Reshaping a minibinder for a Lysinibacillus transcriptional regulator

The target is a helix-turn-helix transcriptional regulator from Lysinibacillus.

Target sequence: MIGERIQEIRKENGLSQEEFGKRLAVSRNVVAKYENGLVEPPELFINHLCIKFGVSENWLKTGEGEIYGAITEEDLFSEKLGKILASENDMIKDIISKASELDDDYLLMLHQLIDGMLAKQLKK

Starting binder: NEYESEDFDIYQYLANRDDEELKEFFEIRLRELKEEYPDKISEEVFENFKNLFFIIFDLIKNKRQKKLFILFFLEAVKEKAEQ

Predicted structure:
């Protein structure tokens, strides 16, 4: 049952239902309802939990496979973006603001430039 | 209000929101963070986070990633403010 696996993750991290809820933006009561099977966790909750705790979505949903799995870069996109924007790195924020003003043709050119720079950086 | 309810489920709420409702939700939650951490989140900082959010949110096409972005950005702002 998915609720039992949610509880397993919480306990492995040494968290109370209240602490777990704070990390996942829900109350203790909502956590309890998910764990006890009273409410089926929505897909967004599963996505958020899995990214935040490094948990395999397949294992959480089915009980099969490894508990902890590789999280792809696509899965990490929103988390990385949120951290970058909350940071004190003004140059990255300025680049994002300027890129948002570009027409699609210039955005494509920027995207290609960035790909090239990343490829060159990896050779260091 | 509804954010203090023991039964409020952010994941159920966000599941059925359109983009404008999602933007409104982010702004409300960001304002709550400002009220909780007024020494770290001035009105200027609040406006900067809001403007950055709106720019990036409109660029994201995938609805699931938009919703995850809301959750993770608010988390990152809170974590920064707690330092």

All structures and binding effects here come from computation, and none from experiment.

1. A15E+F49Y+F73S. In the starting binder, our first reference, A15 has no lasting contact, F49 touches target A86, and F73 covers target G82, L85 and A86. The variant ranks higher and becomes the reference, the design that later changes build on. Binder Y49 now meets target L85, as does binder F53, while S73 and E15 only graze the target. Removing the bulky ring at 73 may let its neighbours settle differently around target L85, though the three changes cannot be separated.

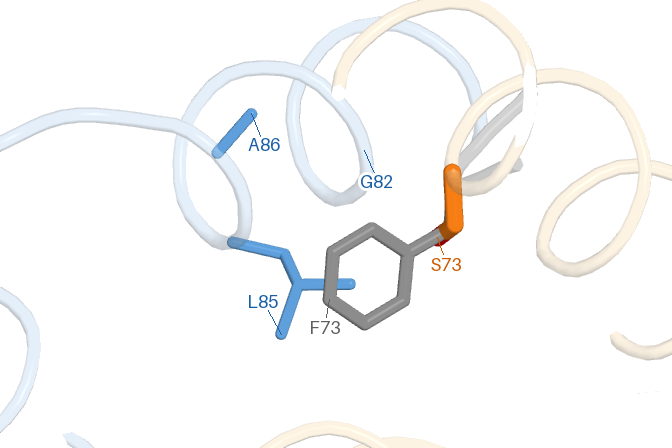
F73S, with the old side chain in gray, the new one in orange, and target G82, L85 and A86 in blue. Throughout, dashed lines are the polar contacts of just the one model drawn; a bond that most other predictions lack is treated as absent in the text.

2. Y49L+I55L+S73F+E75D. Binder Y49 rests on target L85, I55 and S73 make faint contact, and E75 forms a salt bridge with target K52. The result is a predicted loss, so the reference stays. F73 recovers its old contacts, L55 meets target S97, and binder D75 adds a hydrogen bond to target H48. However, binder L49 and F53 hardly engage target L85, so the ring may return at its neighbours' expense.

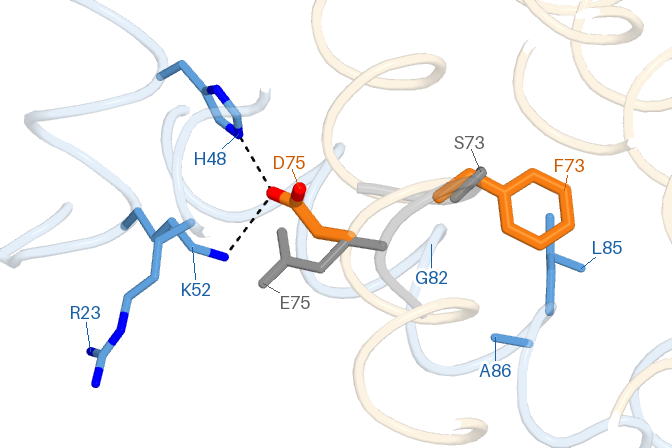
S73F and E75D with target H48, K52, G82, L85 and A86.

3. Y11M+I60F+L68K+F72T. Binder Y11 hydrogen-bonds to target H48 and the L24 backbone, and I60 touches target F77 and L81. Binder L68 and F72 both lie against target H48 and I51. This variant ranks far lower and is dropped. M11 loses the hydrogen bonds, F60 keeps the same partners, K68 turns toward target D75, and T72 retains only target S78 and E79. New polar bonds probably cannot repay the lost hydrophobic cover around target I51.

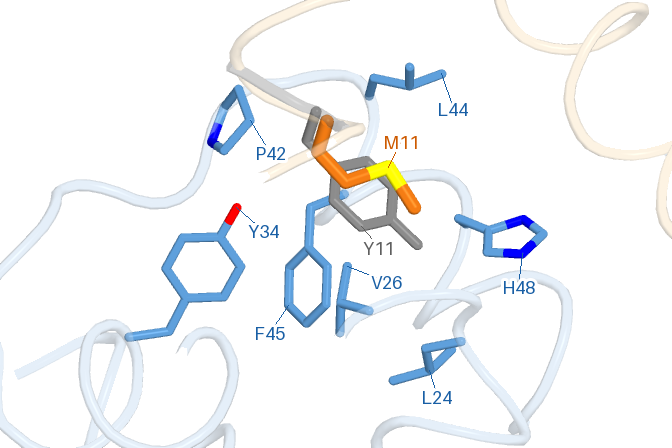
Y11M among target L24, V26, P42, L44, F45 and H48.

4. I60A+L68F+F69E. Binder I60 and F69 share target L81, while L68 fits among target L44, N47, H48 and I51. A large predicted loss rules this set out. A60 no longer makes steady contact, F68 keeps the leucine's partners and adds target D75, and E69 hydrogen-bonds to target S78. Stripping cover from the nonpolar target L81 while placing a charge beside it is a likely cost.

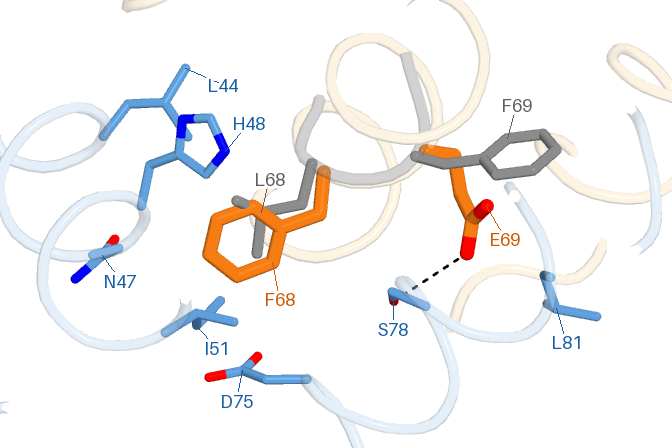
L68F and F69E beside target L44, H48, I51, S78 and L81.

5. E15D+I70L+S73F. Binder E15 skims target P42, E43 and L44, I70 has no regular partner, and S73 brushes target G82 and L85. The variant is inferior by the score and is set aside. Neither D15 nor L70 holds a contact. F73 again covers target G82, L85 and A86, while binder Y49, L52 and F53 all lose target L85. This strengthens the suspicion that the ring competes with a more favorable arrangement.

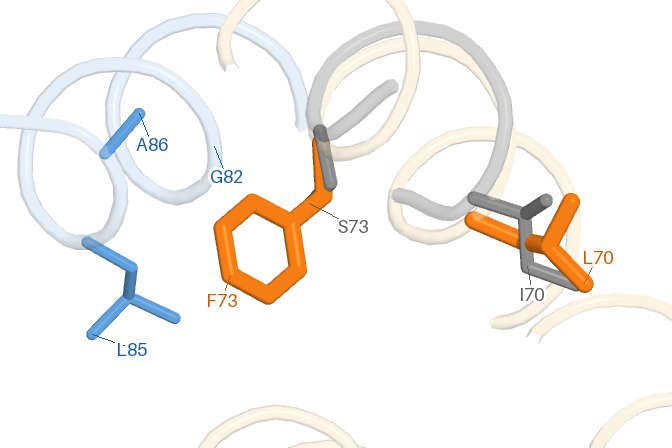
S73F and I70L, shown with target G82, L85 and A86.

6. D9N+Y11H+L52Y. Binder D9 touches target V30 and bonds to target Y34, Y11 spans a patch including target L24, F45 and H48, and L52 contacts target L85 and K93. The ranking is essentially unchanged, and the reference stays. N9 keeps the hydrogen bond, H11 covers less but still bonds to target H48, and Y52 trades target L85 for D90. Histidine's polar ring may preserve what matters most at position 11.

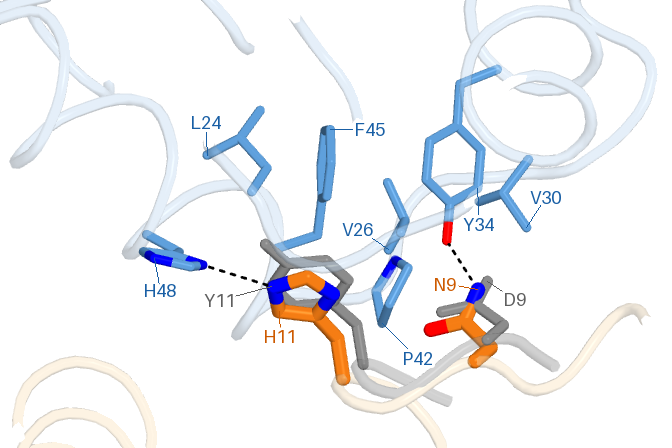
Y11H and D9N near target L24, V30, Y34, F45 and H48.

7. E6R+D9S+F72M+S73K. The backbone of binder E6 bonds to target S27, and D9 to target Y34. Binder F72 spans target H48, I51, S78 and E79, with S73 near target G82 and L85. These changes are expected to hurt badly and are discarded. The model cannot place this binder reliably, so there are no new contacts to explain the result.

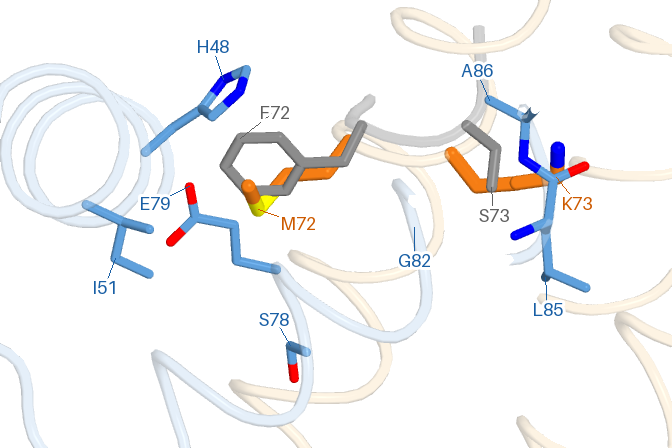
F72M and S73K with target H48, I51, S78, E79 and L85.

8. I10V+L52Y+V77I. Binder I10 touches target A25, L52 lies against target L85 and K93, and V77 just reaches target A86. The variant comes out about level and is not adopted. V10 keeps its contact, Y52 again sits by target D90 and K93, and I77 meets target A86 more fully. The swaps at 10 and 77 preserve branched, nonpolar chemistry, which may be why they are tolerated.

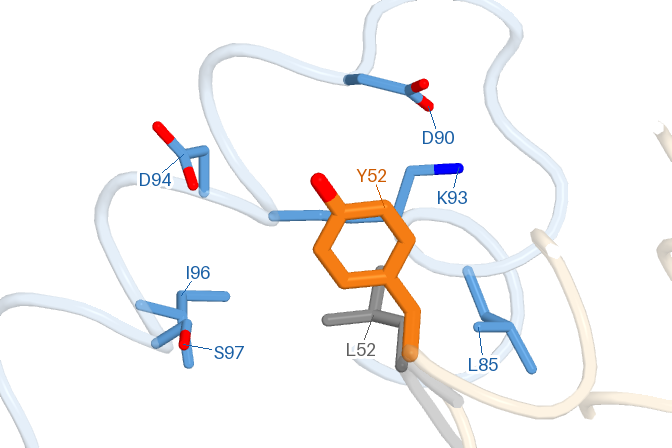
L52Y beside target L85, D90, K93 and D94.

9. D7V+Q12L+L68N+F72T. Binder D7 lightly touches target N29, V30 and K33, Q12 rests on target P42, and L68 and F72 share target H48 and I51. The predicted loss is large, leaving the reference in place. V7 stays peripheral and L12 keeps target P42, but N68 makes only glancing contact and T72 gives up target H48 and I51. As in variant 3, polar replacements appear to leave a hydrophobic surface poorly covered.

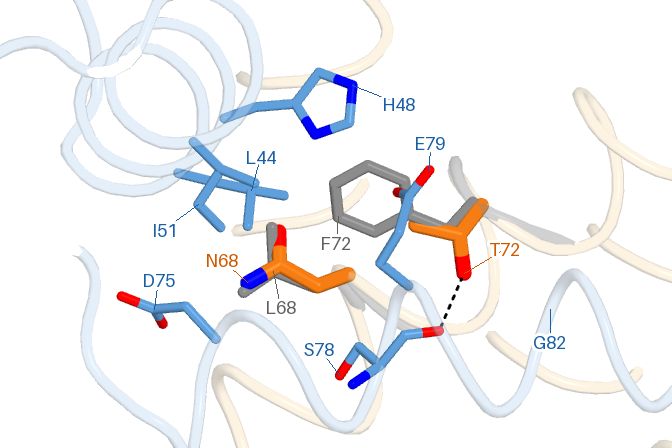
F72T and L68N among target L44, H48, I51, S78 and E79.

10. E6Q+D7Q+Y49L+Q65A. Binder E6 bonds to target S27, D7 lies near target K33, and Y49 touches target L85. Binder Q65 contacts target F77 and hydrogen-bonds with target E74 and S78. The predicted effect is neutral, so nothing carries forward. Q6 and Q7 gain bonds to target N29 and K33 respectively, L49 keeps its partner, and A65 retains the backbone bond to target S78. The side chain at 65 seems dispensable, unless the gains mask its loss.

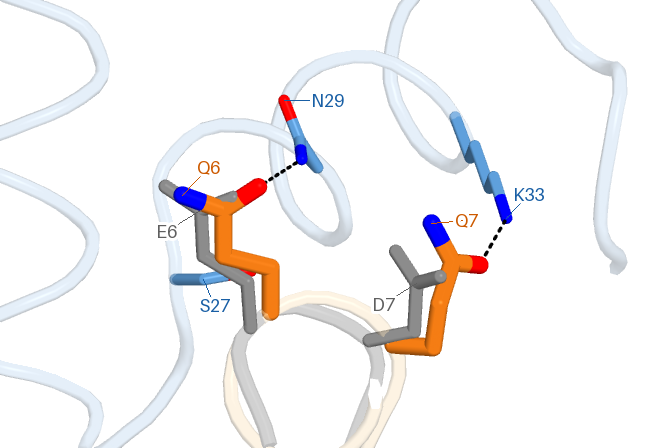
E6Q and D7Q with target S27, N29 and K33.

11. L52M+L59I+Q65T. Binder L52 meets target L85 and K93, L59 meets target S100, and Q65 reaches target E74, F77 and S78. This variant roughly ties with the reference, which stays. M52 and I59 keep the same partners, as one might expect of exchanges between similar hydrophobic residues. T65 rests on target S78 without the old hydrogen bonds, again suggesting a permissive position.

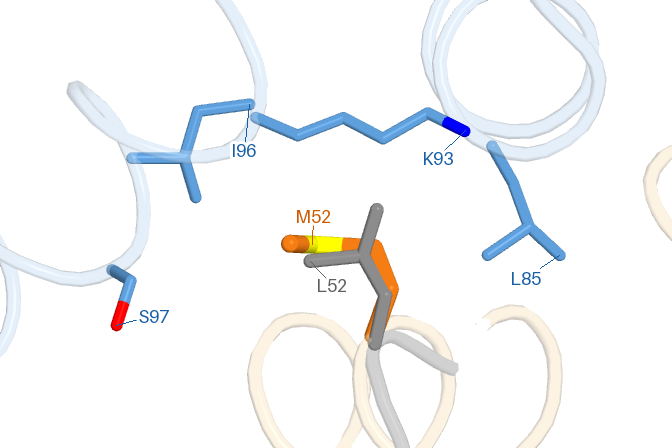
L52M near target L85, K93, I96 and S97.

12. E6A+L68F+F72M. Binder E6 bonds through its backbone to target S27, while L68 and F72 jointly cover target H48 and I51. The variant is far inferior by the score and is rejected. A6 keeps the backbone bond, F68 trades target N47 for S78, and M72 loses target I51. Binder L71 also slips off target H48. Since 68 and 72 both remain hydrophobic, shape probably matters here as well as oiliness.

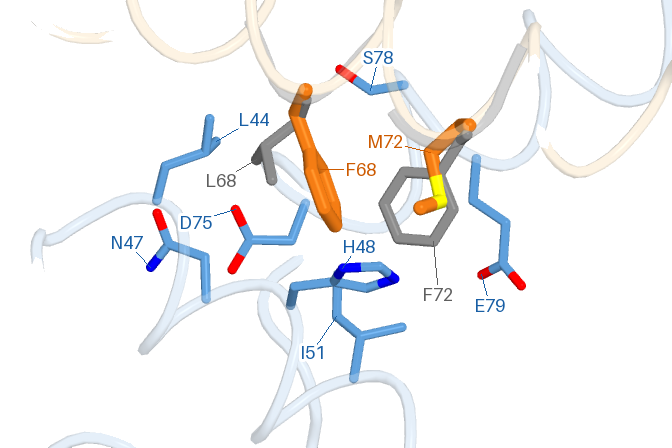
L68F and F72M against target L44, N47, H48, I51 and S78.

13. I60F+R64Q+L68G. Binder I60 contacts target F77 and L81, R64 leans on target N47, and L68 sits among target L44, N47, H48 and I51. The combination ranks lower and is not kept. F60 holds the same partners, but Q64 and G68 scarcely reach the target. Glycine has no side chain to fill the leucine's space, a plausible source of the loss.

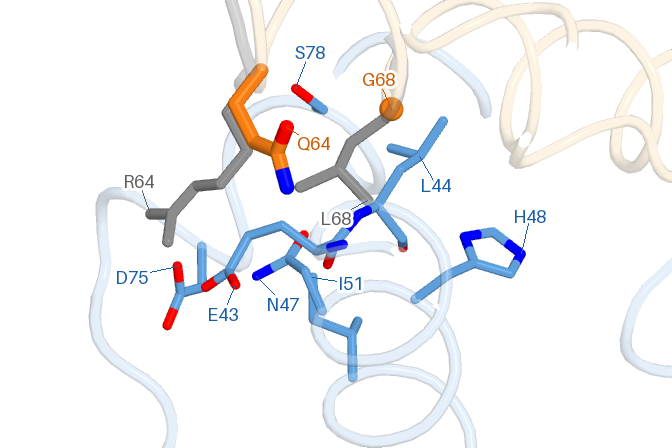
L68G and R64Q with target E43, L44, N47, H48 and I51.

14. I10P+Y11H+L52Y+E75D. Binder I10 touches target A25, Y11 bonds to target L24 and H48, L52 contacts target L85 and K93, and E75 pairs with target K52. Together these give a predicted gain, and the variant becomes the reference. P10 keeps target A25, and binder H11 and D75 both hydrogen-bond to target H48, with the salt bridge intact. Y52 now bonds to target D94, and binder N48 to target D90. These polar links may explain the gain, and proline may suit the start of its helix. Yet Y11H, L52Y and E75D all appeared earlier in variants that did not improve, so no single change earns the credit.

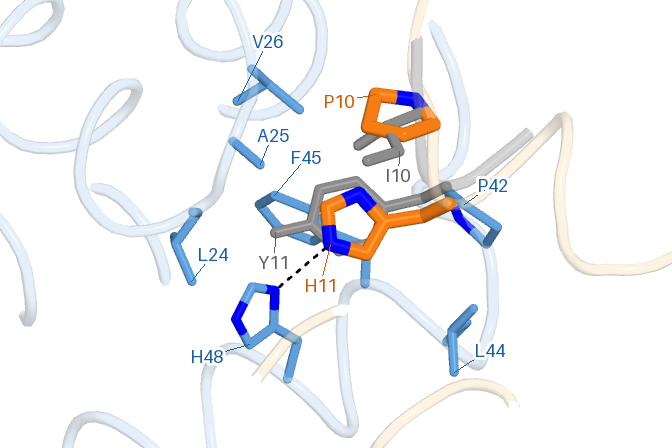
Y11H and I10P beside target L24, A25, L44, F45 and H48.

15. H11Y+Q12E+Q65E+V77I. Binder H11 sits against target L44, F45 and H48, Q12 touches target P42, Q65 bonds with target E74 and S78, and V77 meets target A86. There is no clear predicted difference, so the reference holds. Y11 regains the bond to the target L24 backbone and I77 keeps its partner, but E12 loosens and E65 puts a negative charge near target E74. Small benefits and costs may cancel.

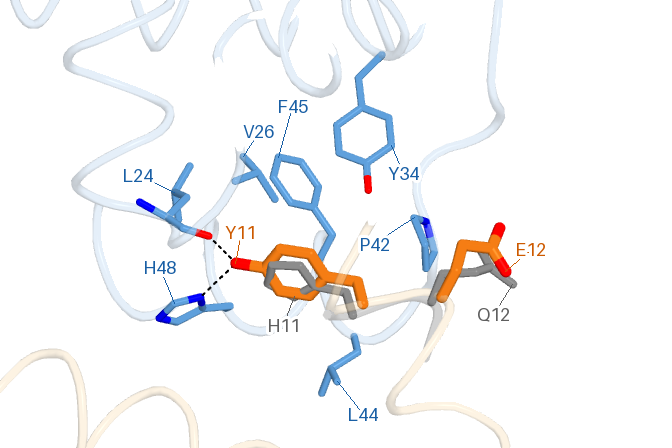
H11Y and Q12E near target L24, V26, P42, F45 and H48.

16. I55P+L71R+F72Q+K80R. Binder I55 touches target S97, L71 covers target L44 and H48, F72 contacts target H48, I51 and E79, and K80 pairs with target E88. The variant ranks much lower and goes no further. R80 preserves the salt bridge, but P55 loses contact, R71 leaves target L44, and Q72 leaves target H48 and I51. Lost hydrophobic contact is a likely cause, and a proline within a helix may also distort the binder.

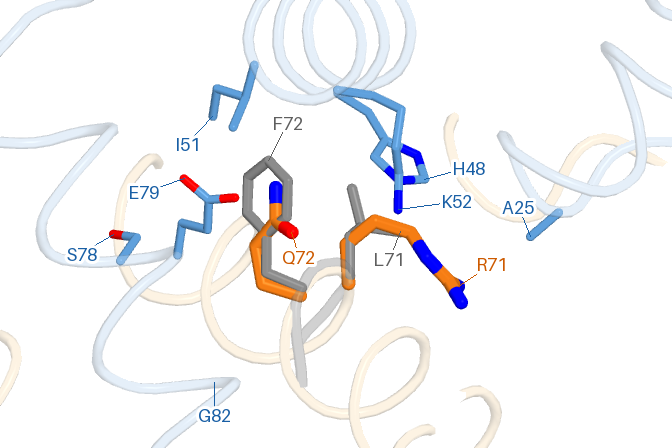
F72Q and L71R with target H48, I51, K52, S78 and E79.

17. F53S+R64L+F69H. Binder F53 rests on target L85, R64 forms a salt bridge with target D75, and F69 lies over target L81 and G82. The set is expected to hurt and is left behind. S53 still touches target L85, L64 swaps the salt bridge for contact with target N47, and H69 only brushes target S78. Binder I60 also loses target L81, so uncovering that leucine may contribute, as in variant 4.

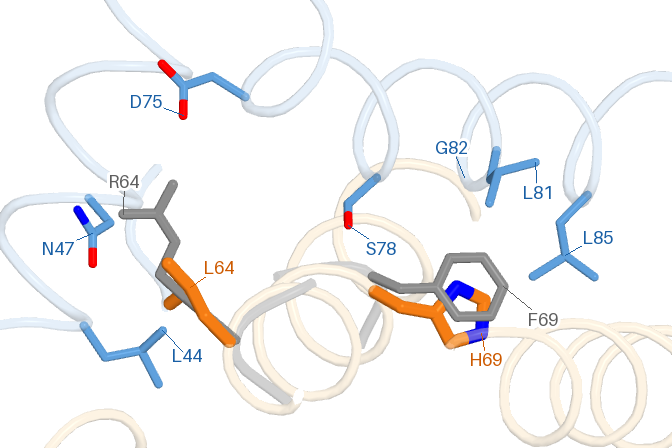
R64L and F69H among target N47, D75, S78, L81 and G82.

18. E6Q+Y52E+Q65L. Binder E6 bonds with target S27 and N29, Y52 lies along target D90, K93 and D94, and Q65 bonds with target E74 and S78. The outcome is a predicted loss, and the reference stands. Of their hydrogen bonds, Q6 and L65 keep only those made by their own backbones. E52 gains a salt bridge to target K93 but loses target D90 and D94, and binder N48 loses its bond to target D90. An acidic side chain may be unwelcome so near those aspartates.

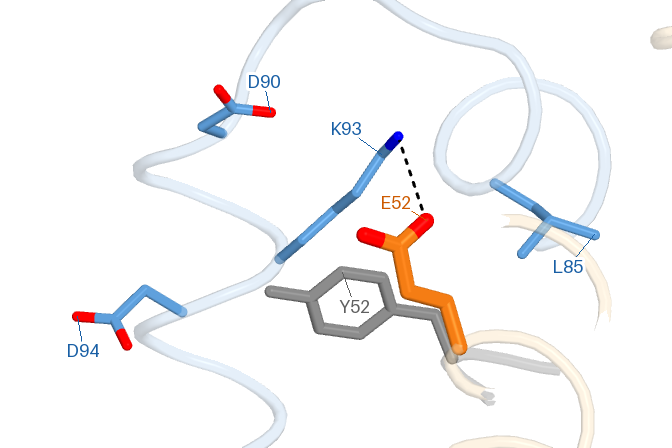
Y52E beside target L85, D90, K93 and D94.

19. H11Y+Y52L+R64Q+L71I. Binder H11 bonds to target H48, Y52 bonds to target D94, R64 pairs with target D75, and L71 covers target L44 and H48. By the score this variant is inferior, and it is not retained. Y11 reaches further, I71 keeps its partners, and Q64 exchanges the salt bridge for a hydrogen bond to target N47. L52 returns to target L85, and the links to target D90 and D94 vanish. Variant 18 lost them too, which suggests they matter in this reference.

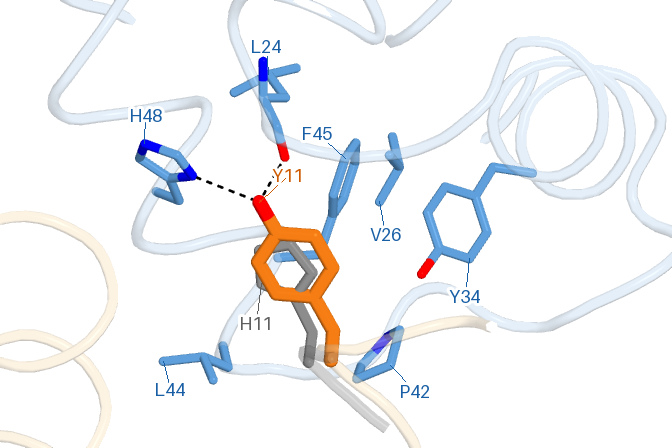
H11Y with target L24, V26, P42, L44, F45 and H48.

The best design is variant 14, which ranks higher than the start and carries I10P+Y11H+A15E+F49Y+L52Y+F73S+E75D.

Final binder: NEYESEDFDPHQYLENRDDEELKEFFEIRLRELKEEYPDKISEEVFENYKNYFFIIFDLIKNKRQKKLFILFSLDAVKEKAEQ

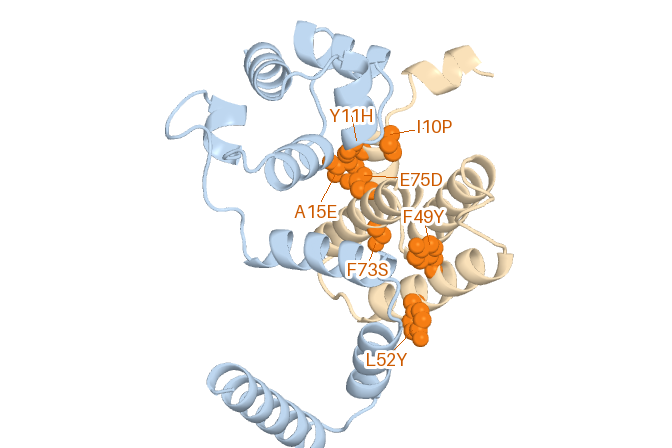
The final complex, with the target in pale blue, the binder in pale orange, and side chains that differ from the start as orange spheres.

What does this target want from a binder? Above all, the predictions favor well-fitted hydrophobic side chains over target L44, H48 and I51, supplied by binder L68, L71 and F72. Every variant that replaces F72 ranks far lower, and every one that replaces L68 ranks lower or far lower, although other changes always accompany them. Nearby, binder I60 and F69 appear best kept nonpolar against target L81. A small serine is favored at binder 73, with Y49 and F53 meeting target L85.

Around this core, the predictions favor specific polar partners: histidine or tyrosine at binder 11 for target H48, an acid at binder 75 for target K52, and, in the final combination, tyrosine at binder 52 for target D94. Binder position 65 accepts varied side chains, and 77 takes valine or isoleucine. The changes to avoid are polar or differently shaped residues at binder 68 and 72, polar ones at 69, phenylalanine at 73, and probably proline within the helix at 55. In these models, a new hydrogen bond or salt bridge does not make up for disturbing the hydrophobic core.